# Reading a minibinder's interface with octanoyltransferase

Let's begin with the surface our binder covers on the octanoyltransferase of Polynucleobacter asymbioticus. Picture the start of a helix, with exposed backbone and hydrophobic side chains, next to the open edge of a beta strand, with loops all around.

Here is the target: MTVLVKHLGVVDYVSTYEVMRAFTKERNSTTPDEIWILEHPPVFTLGLAGDAGNLHSPSNQIPLVQVDRGGEITYHGPGQIVVYLLLDLKRLGIFVKELVSRIEQALINTLADFGLVAERRSGAPGIYVSLQPGISPEWIGAKVAALGLKVSKSCSYHGLALNVATDLEAFGRIHPCGYEGLKTVDMQTLGIKDNIDTISQRLLEHLQKQLMPT

And here is our starting minibinder, 79 residues long: MFENMTPEEILEFLKEQDDLFLAVADTFEEMAENGTPEDKAEKLYKLYKEYLKEKGLDPDKRFKIELEFDEDGDYSIIF

Predicted complex (target, then binder):
């Protein structure tokens, strides 16, 4: 199965979101799947579960946008890899559980390539820092990658965000799960100095391997 | 598989899975693909939320799955 990979660079959130929704609405059983890899200028996005009150320290420089993905409020900005997964799950022969498992495994494998041990958490899609030597205790259990998706007529959209060198101050302005105790971290804080383009290429390789197994 | 089960029976089956959140989300996608009637999906969703509250969990903050139904009875799963 051929998938089209699009490298979009740094692109506006709202216009990208609208194109992604239109693609999902208009695609049919013969439309190739797409993987979009990109970054956004700074933006807070409020998912369908979201409460705008969870942006407890607003910024006049960072807009808040209501969107139709799963989850609560989150942040996107330069230094965070965003991957949108525009997949026909029926054609892939999988459902939600397997999709999430494959995405999370790709993230785990990517982080392991850069020396970080990370894990899943039951009931909480996303990737969390595992106990390991050389990581400050304050970051154990912190979320380094987030998932939020929508599946409509067996076709997914939205996807994942991986924190490479992210504005953690901006993350400090929100309560992402409605809980003040959830810590967010990036790879740079954990000592990984590789540039975002290198990490992006490795993540794409793992995603394609996991999503398109032979 | 779920076509011959009541929503109550489905939830009891899903409680045995290692990850109830993903098991329930997976079930809704399977039901959507199979054209399961909207009222059956809504009843299962209600039972899932009641179970989470019984376990001391807030289904509106964590473990939240949302269903959107269109005019044709098709539904989207948000997670």
């Amino acid at each position: 199965m051929t998938v089209l990979v699009k490298h979009l660079g740094v692109v506006d959130y709202v216009s990208t979101y609208e194109v992604m929704r239109a693609f999902t609405k208009e695609r049919n059983s013969t439309t190739p799947d797409e993987i979009w890899i990109l970054e956004h200028p700074p933006v807070f996005t409020l998912g369908l579960a979201g409460d705008a009150g969870n942006l407890h320290s607003p910024s006049n420089q960072i807009p808040l946008v209501q969107v139709d993905r799963g989850g609560e409020i989150t942040y996107h900005g330069p230094g965070q890899i965003v991957v949108y997964l525009l997949l026909d799950l029926k054609r892939l022969g999988i459902f939600v559980k397997e999709l999430v498992s494959r995405i999370e495994q790709a993230l785990i494998n990517t982080l392991a390539d850069f020396g970080l041990v990370a894990e899943r958490r039951s009931g909480a899609p996303g990737i969390y820092v595992s106990l390991q030597p050389g990581i400050s205790p304050e970051w154990i259990g912190a979320k380094v990658a987030a998932l939020g998706l929508k599946v409509s007529k067996s076709c997914s959209y939205h996807g994942l965000a991986l924190n490479v060198a992210t504005d953690l101050e901006a993350f400090g302005r929100i309560h992402p799960c409605g809980y003040e105790g959830l810590k967010t971290v990036d790879m740079q804080t954990l000592g990984i100095k590789d540039n975002i383009d290198t990490i992006s290429q490795r993540l794409l390789e793992h995603l394609q391997k996991q999503l398109m197994p032979t | 598989m779920f076509e011959n089960m009541t929503p109550e029976e489905i939830l009891e089956f899903l409680k045995e899975q290692d990850d109830l959140f993903l098991a329930v989300a997976d079930t809704f996608e399977e039901m959507a693909e199979n054209g399961t009637p909207e009222d059956k999906a809504e009843k299962l969703y209600k039972l899932y939320k009641e179970y989470l509250k019984e376990k001391g969990l807030d289904p509106d903050k964590r473990f939240k799955i949302e269903l959107e139904f269109d005019e044709d009875g098709d539904y989207s799963i948000i997670f």

The binder's second helix lies across target F95, V96, K97 and V100, while its last strand pairs with target L149 and V151. Every structure and binding effect here is computed rather than measured, and may be mistaken. We compare each variant with the best design so far, the incumbent.

## I78D

Variant I78D has a predicted affinity similar to that of the starting design. The isoleucine, on the binder's last strand, touches target L48, R69, G70 and K150. Aspartate keeps only K150, but forms a salt bridge with it. The charge pair may repay the lost packing. We keep isoleucine.

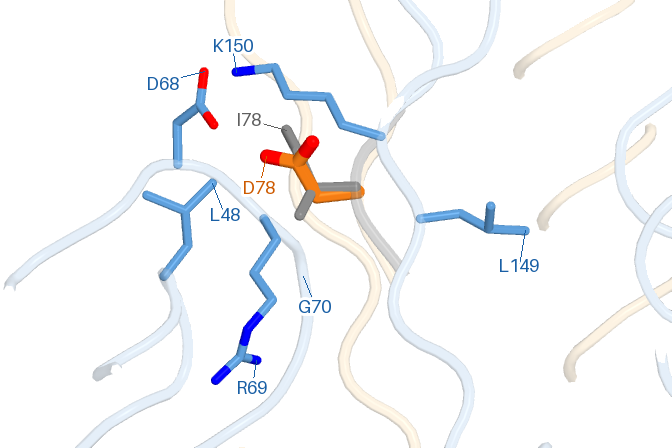
I78D, with the old side chain in gray, the new in orange, and target L48, D68, R69, G70, L149 and K150 in blue. Only one of the repeated predictions is pictured each time, with dashes for its possible hydrogen bonds; the text follows the consensus of the predictions, so the two can differ.

## A25L

Our calculations indicate that A25L strongly disfavors complex formation. Alanine, in the binder's second helix, rests against target V96, and with leucine no reliable binding arrangement emerges. The helix probably sits too close here to admit a larger side chain, so alanine stays.

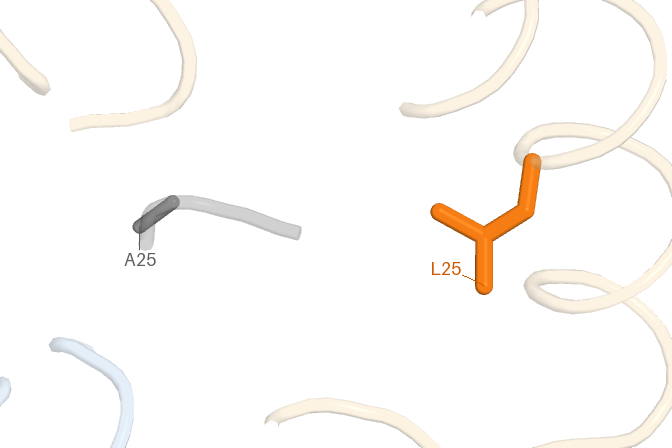
A25L, with the old binder overlaid on the new pose and no target residue near enough to draw.

## K64I

K64I, compared with the incumbent, is predicted to preserve affinity. This binder loop position touches target A49 as either residue, perhaps because both offer a hydrocarbon surface. Elsewhere, binder D18 gains a salt bridge to target K97, but there is no net advantage and we keep lysine.

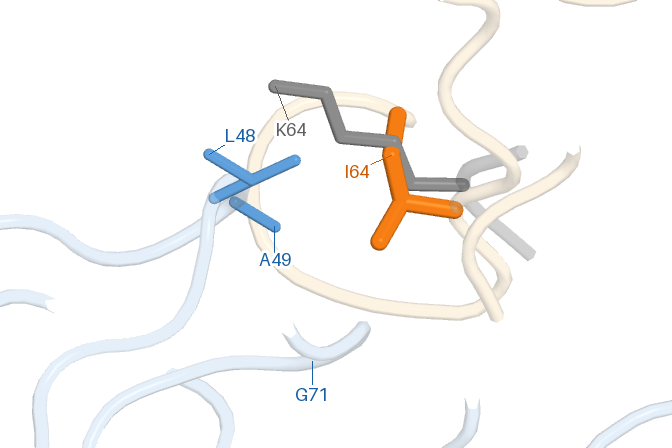
K64I beside target L48, A49 and G71.

## E30W+Y75S

For E30W+Y75S, predicted affinity is far lower than the incumbent's. Binder E30, in the second helix, leans on target F95, while Y75, on the last strand, only grazes target V151 and K153. The variant cannot be placed with confidence, so we cannot tell whether the added bulk or the lost ring matters more. Neither mutation is kept.

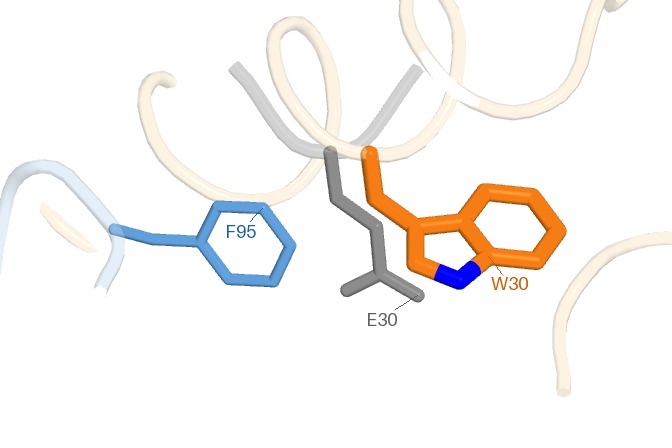
E30W beside target F95.

## D26I

The calculations indicate that D26I weighs heavily against complex formation. From the binder's second helix, aspartate hydrogen-bonds to the backbone of target V96 and K97. A helix's first turn exposes amide groups that a carboxylate can cap, and isoleucine cannot do that job. This may be why the variant finds no convincing position. Aspartate remains.

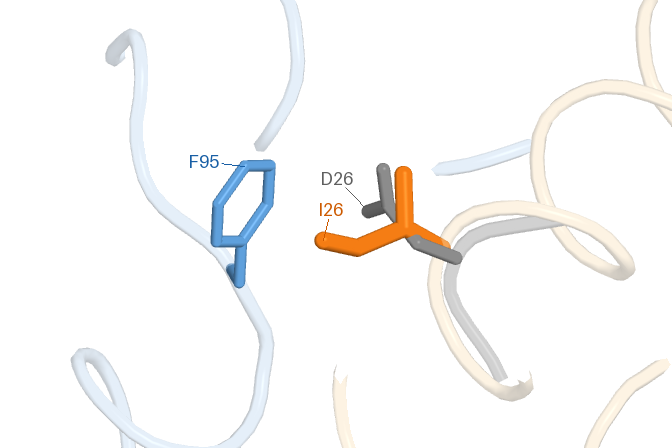
D26I near target F95, with the old binder overlaid on the new pose.

## E29Q

E29Q is predicted to enhance affinity over the incumbent. Glutamate, in the binder's second helix, lies against target F95 and V96. Glutamine retains that packing and adds hydrogen bonds to the backbone of target I94 and V96. Its amide can donate as well as accept, which plausibly suits this exposed backbone. Binder E33 also gains a hydrogen bond to target S154. We carry E29Q forward.

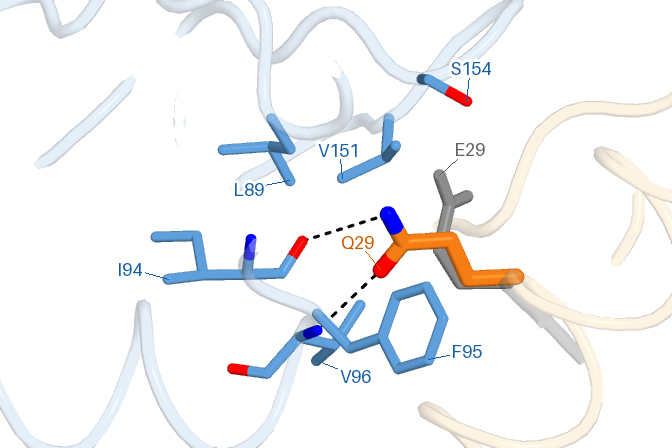
E29Q among target L89, I94, F95, V96, V151 and S154.

## S76D

Variant S76D has lower predicted affinity than our new incumbent. On the binder's last strand, both serine and aspartate touch target K150 and hydrogen-bond to target S152. But notice that binder E68 loses its salt bridge to K150. The added charge may disturb that pairing, although the local contacts leave the decline unexplained. We retain serine.

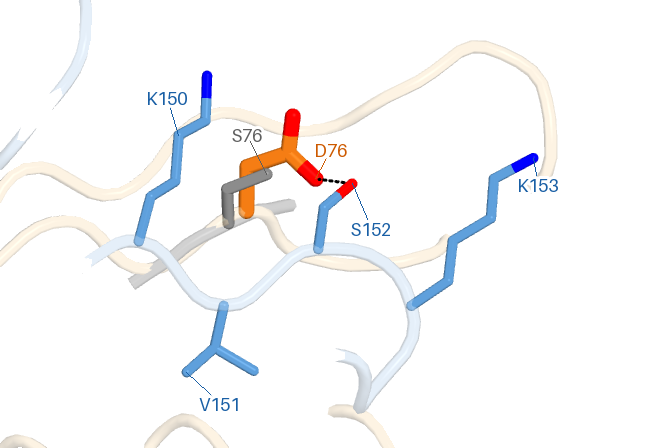
S76D alongside target K150, V151, S152 and K153.

## E42L

Our calculations find E42L neutral toward complex formation. It lies in the binder's third helix, where neither side chain keeps steady contact with the target. Hydrogen bonds appear elsewhere, including one from binder D19 to target S122, without improving the outcome. The incumbent stands.

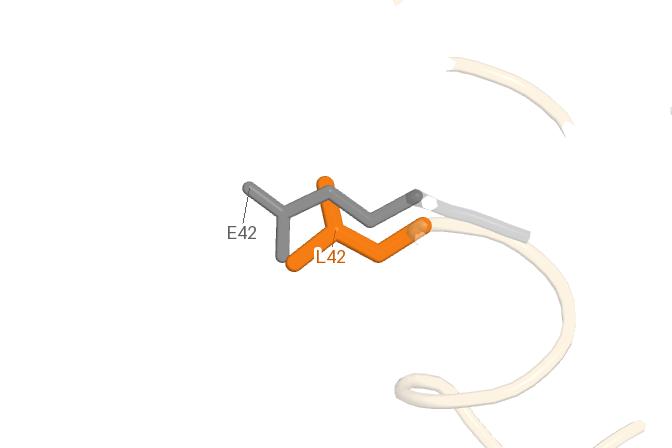
E42L, with no target residue close enough to show.

## F63Y+S76D

F63Y+S76D is expected to leave affinity about where the incumbent has it. Binder loop position 63 still touches target G123, and position 76 keeps its contacts with target K150 and S152. Binder R62 gains a salt bridge to target E180. Since S76D alone is unfavorable, tyrosine may compensate indirectly in this pairing. Neither mutation goes forward.

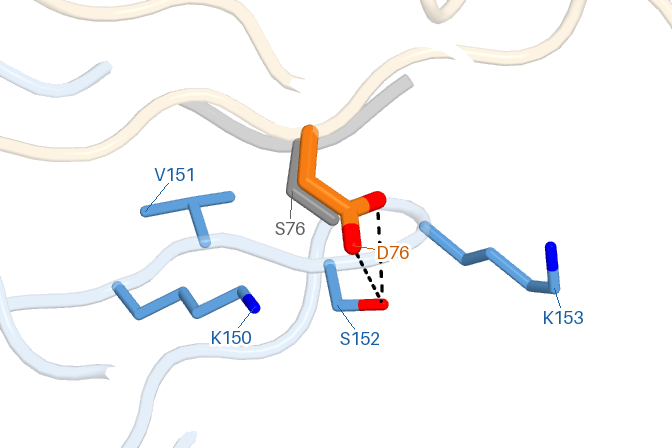
S76D in the paired variant, with target K150, V151, S152 and K153.

## Q29Y+S76D

With Q29Y+S76D, predicted affinity falls far below the incumbent's. Binder Q29 hydrogen-bonds to the target backbone at I94 and V96, and binder S76 to target S152, but the variant yields no dependable complex to inspect. The drop exceeds that of S76D alone, suggesting that a bulky ring substitutes poorly for glutamine's amide. We discard both.

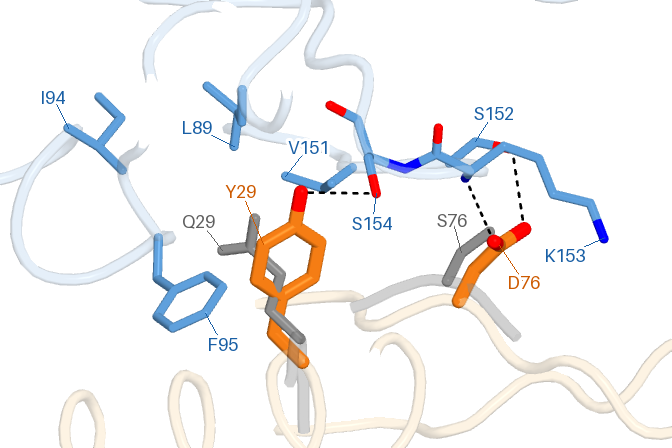
Q29Y+S76D with target L89, I94, F95 and V151 through S154.

## I78W

Our calculations suggest that I78W probably disfavors complex formation. In the incumbent, this strand isoleucine touches target L48, R69 and K150. Tryptophan gives up L48 and reaches target G70, Y157 and H158, while neighboring binder F79 loses target V151. The large ring may unsettle the end of the strand despite its wider reach. Isoleucine stays.

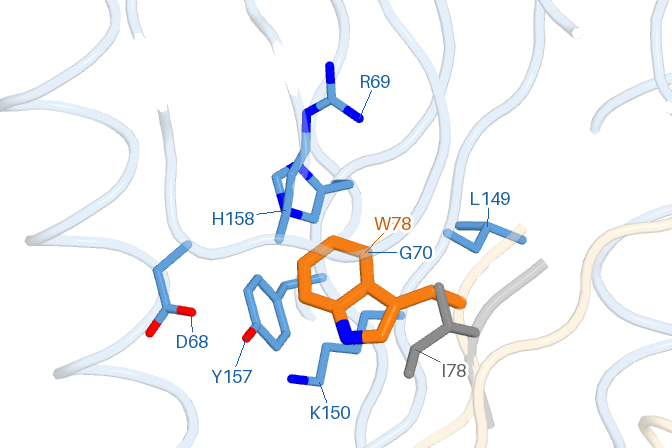
I78W among target D68, R69, G70, L149, K150, Y157 and H158.

## T36S+P59N

T36S+P59N, compared with the incumbent, is predicted to enhance affinity. Both positions lie in binder loops, with no lasting target contact before or after. Binder K61 gains a hydrogen bond to the backbone of target A49, as binder K64 loses touch with it. A change in loop shape could be responsible, but the contacts don't settle it, and we cannot credit either mutation alone. Both go forward.

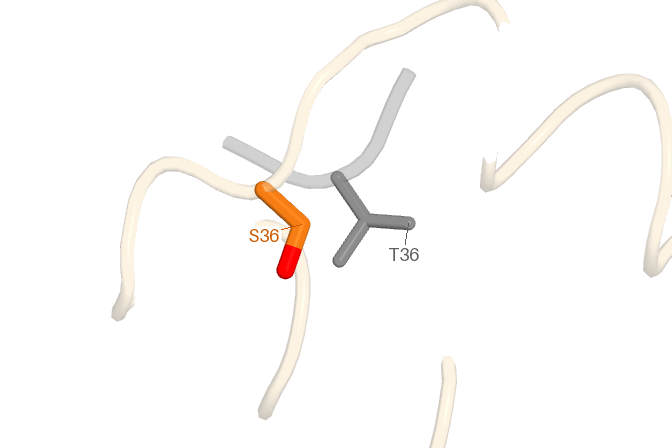
T36S, with no target residue within drawing range.

## R62V+F63N

Variant R62V+F63N has lower computed affinity than the updated incumbent. Binder R62 reaches from its loop to target C177 and Y179, hydrogen-bonding to the latter, whereas valine merely brushes target G123. Next door, asparagine trades phenylalanine's contact with G123 for target A124 and P125. Losing the aromatic ring may matter, but the effects cannot be separated. We keep neither.

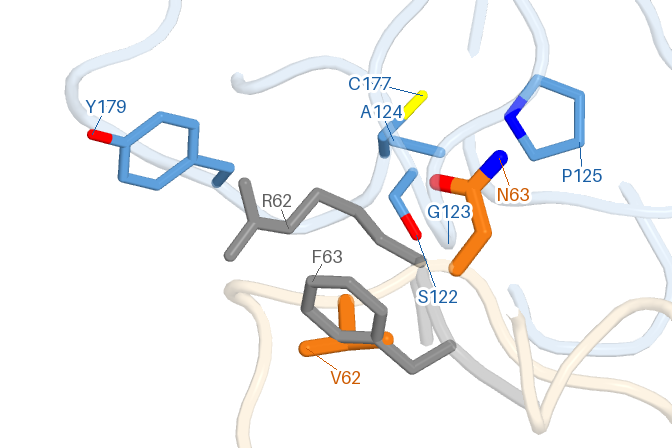
R62V+F63N with target S122 through P125, C177 and Y179.

## Q29F+I78F

By our calculations, Q29F+I78F strongly disfavors the complex. Phenylalanine at binder position 29 touches target L89, F95, V96, V151 and S154, but forfeits glutamine's hydrogen bonds to the backbone. At position 78, either residue meets target L48 and K150. Lost hydrogen bonding or crowding at 29 is a plausible cause, though bulk at 78 may contribute. The incumbent holds.

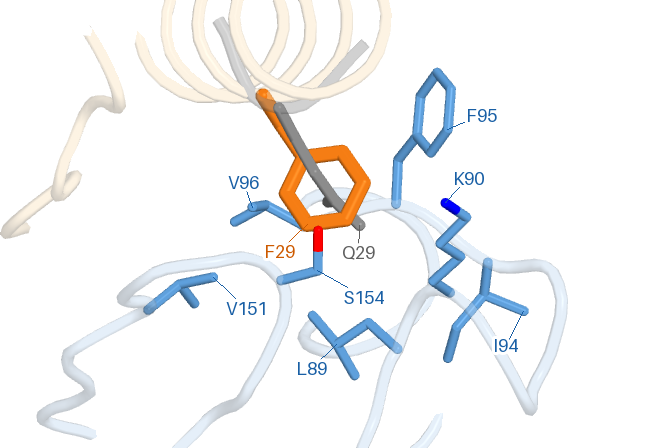
Q29F among target L89, K90, I94, F95, V96, V151 and S154.

## R62H

R62H is predicted to enhance affinity slightly over the incumbent. Histidine, in this binder loop, gives up arginine's contacts with target C177 and Y179 and finds no steady replacement. Binder K61 also loses its hydrogen bond to target A49. These losses don't explain the gain, but they suggest that arginine's contacts are dispensable. We adopt R62H.

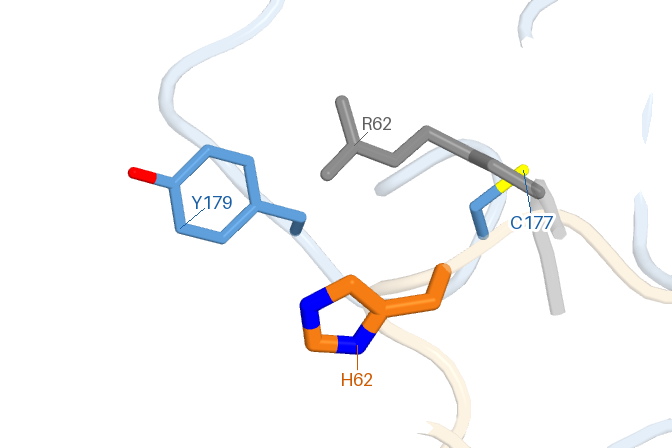
R62H near target C177 and Y179.

## K61F

For K61F, predicted affinity is lower than the incumbent's. The binder's loop lysine rests on target Y179, while phenylalanine meets target E72 and C177 instead. Binder E68 also ends up near target D68, so repulsion between like charges may contribute. We keep lysine.

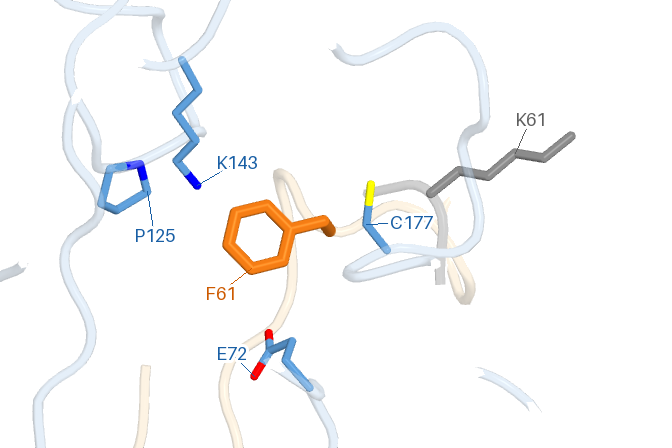
K61F with target E72, P125, K143 and C177, the old binder overlaid on the new pose.

## The final design and what the target asks for

The best design overall carries E29Q+T36S+P59N+R62H. Its predicted binding is far better than the start's, with moderate confidence in the modelled interface.

Here is its sequence: MFENMTPEEILEFLKEQDDLFLAVADTFQEMAENGSPEDKAEKLYKLYKEYLKEKGLDNDKHFKIELEFDEDGDYSIIF

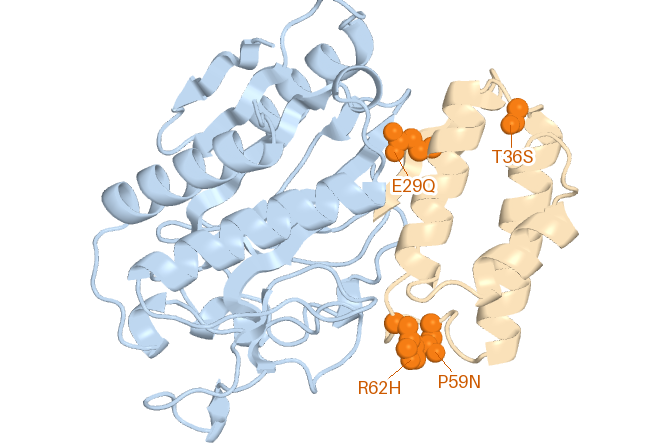
The final complex, with the target in pale blue, the binder in pale orange and the mutated side chains as orange spheres.

So what do the predictions favor? On the binder's second helix, they favor polar groups that meet exposed target backbone: aspartate at 26 for V96 and K97, and glutamine at 29 for I94 and V96. Beside them, a small alanine at 25 fits against target V96, and binder L22 covers target K97 and V100.

Along the last strand, binder I77 and F79 pair backbone to backbone with target V151 and L149, and the F79 ring nestles among hydrophobic side chains, though no variant tests these two positions. Serine suits position 76, and 78 accepts isoleucine or a salt-bridging aspartate. Binder E68 and D74 supply negative charges for target K150 and K153. Loops deserve attention too, since mutations there can help without touching the target.

The predictions argue against bulk at binder position 25, a hydrophobic replacement at 26 and phenylalanine at 61, and more tentatively against aromatic rings at 29 and 78. On this surface, matching the target's exposed backbone appears to count for more than touching additional residues.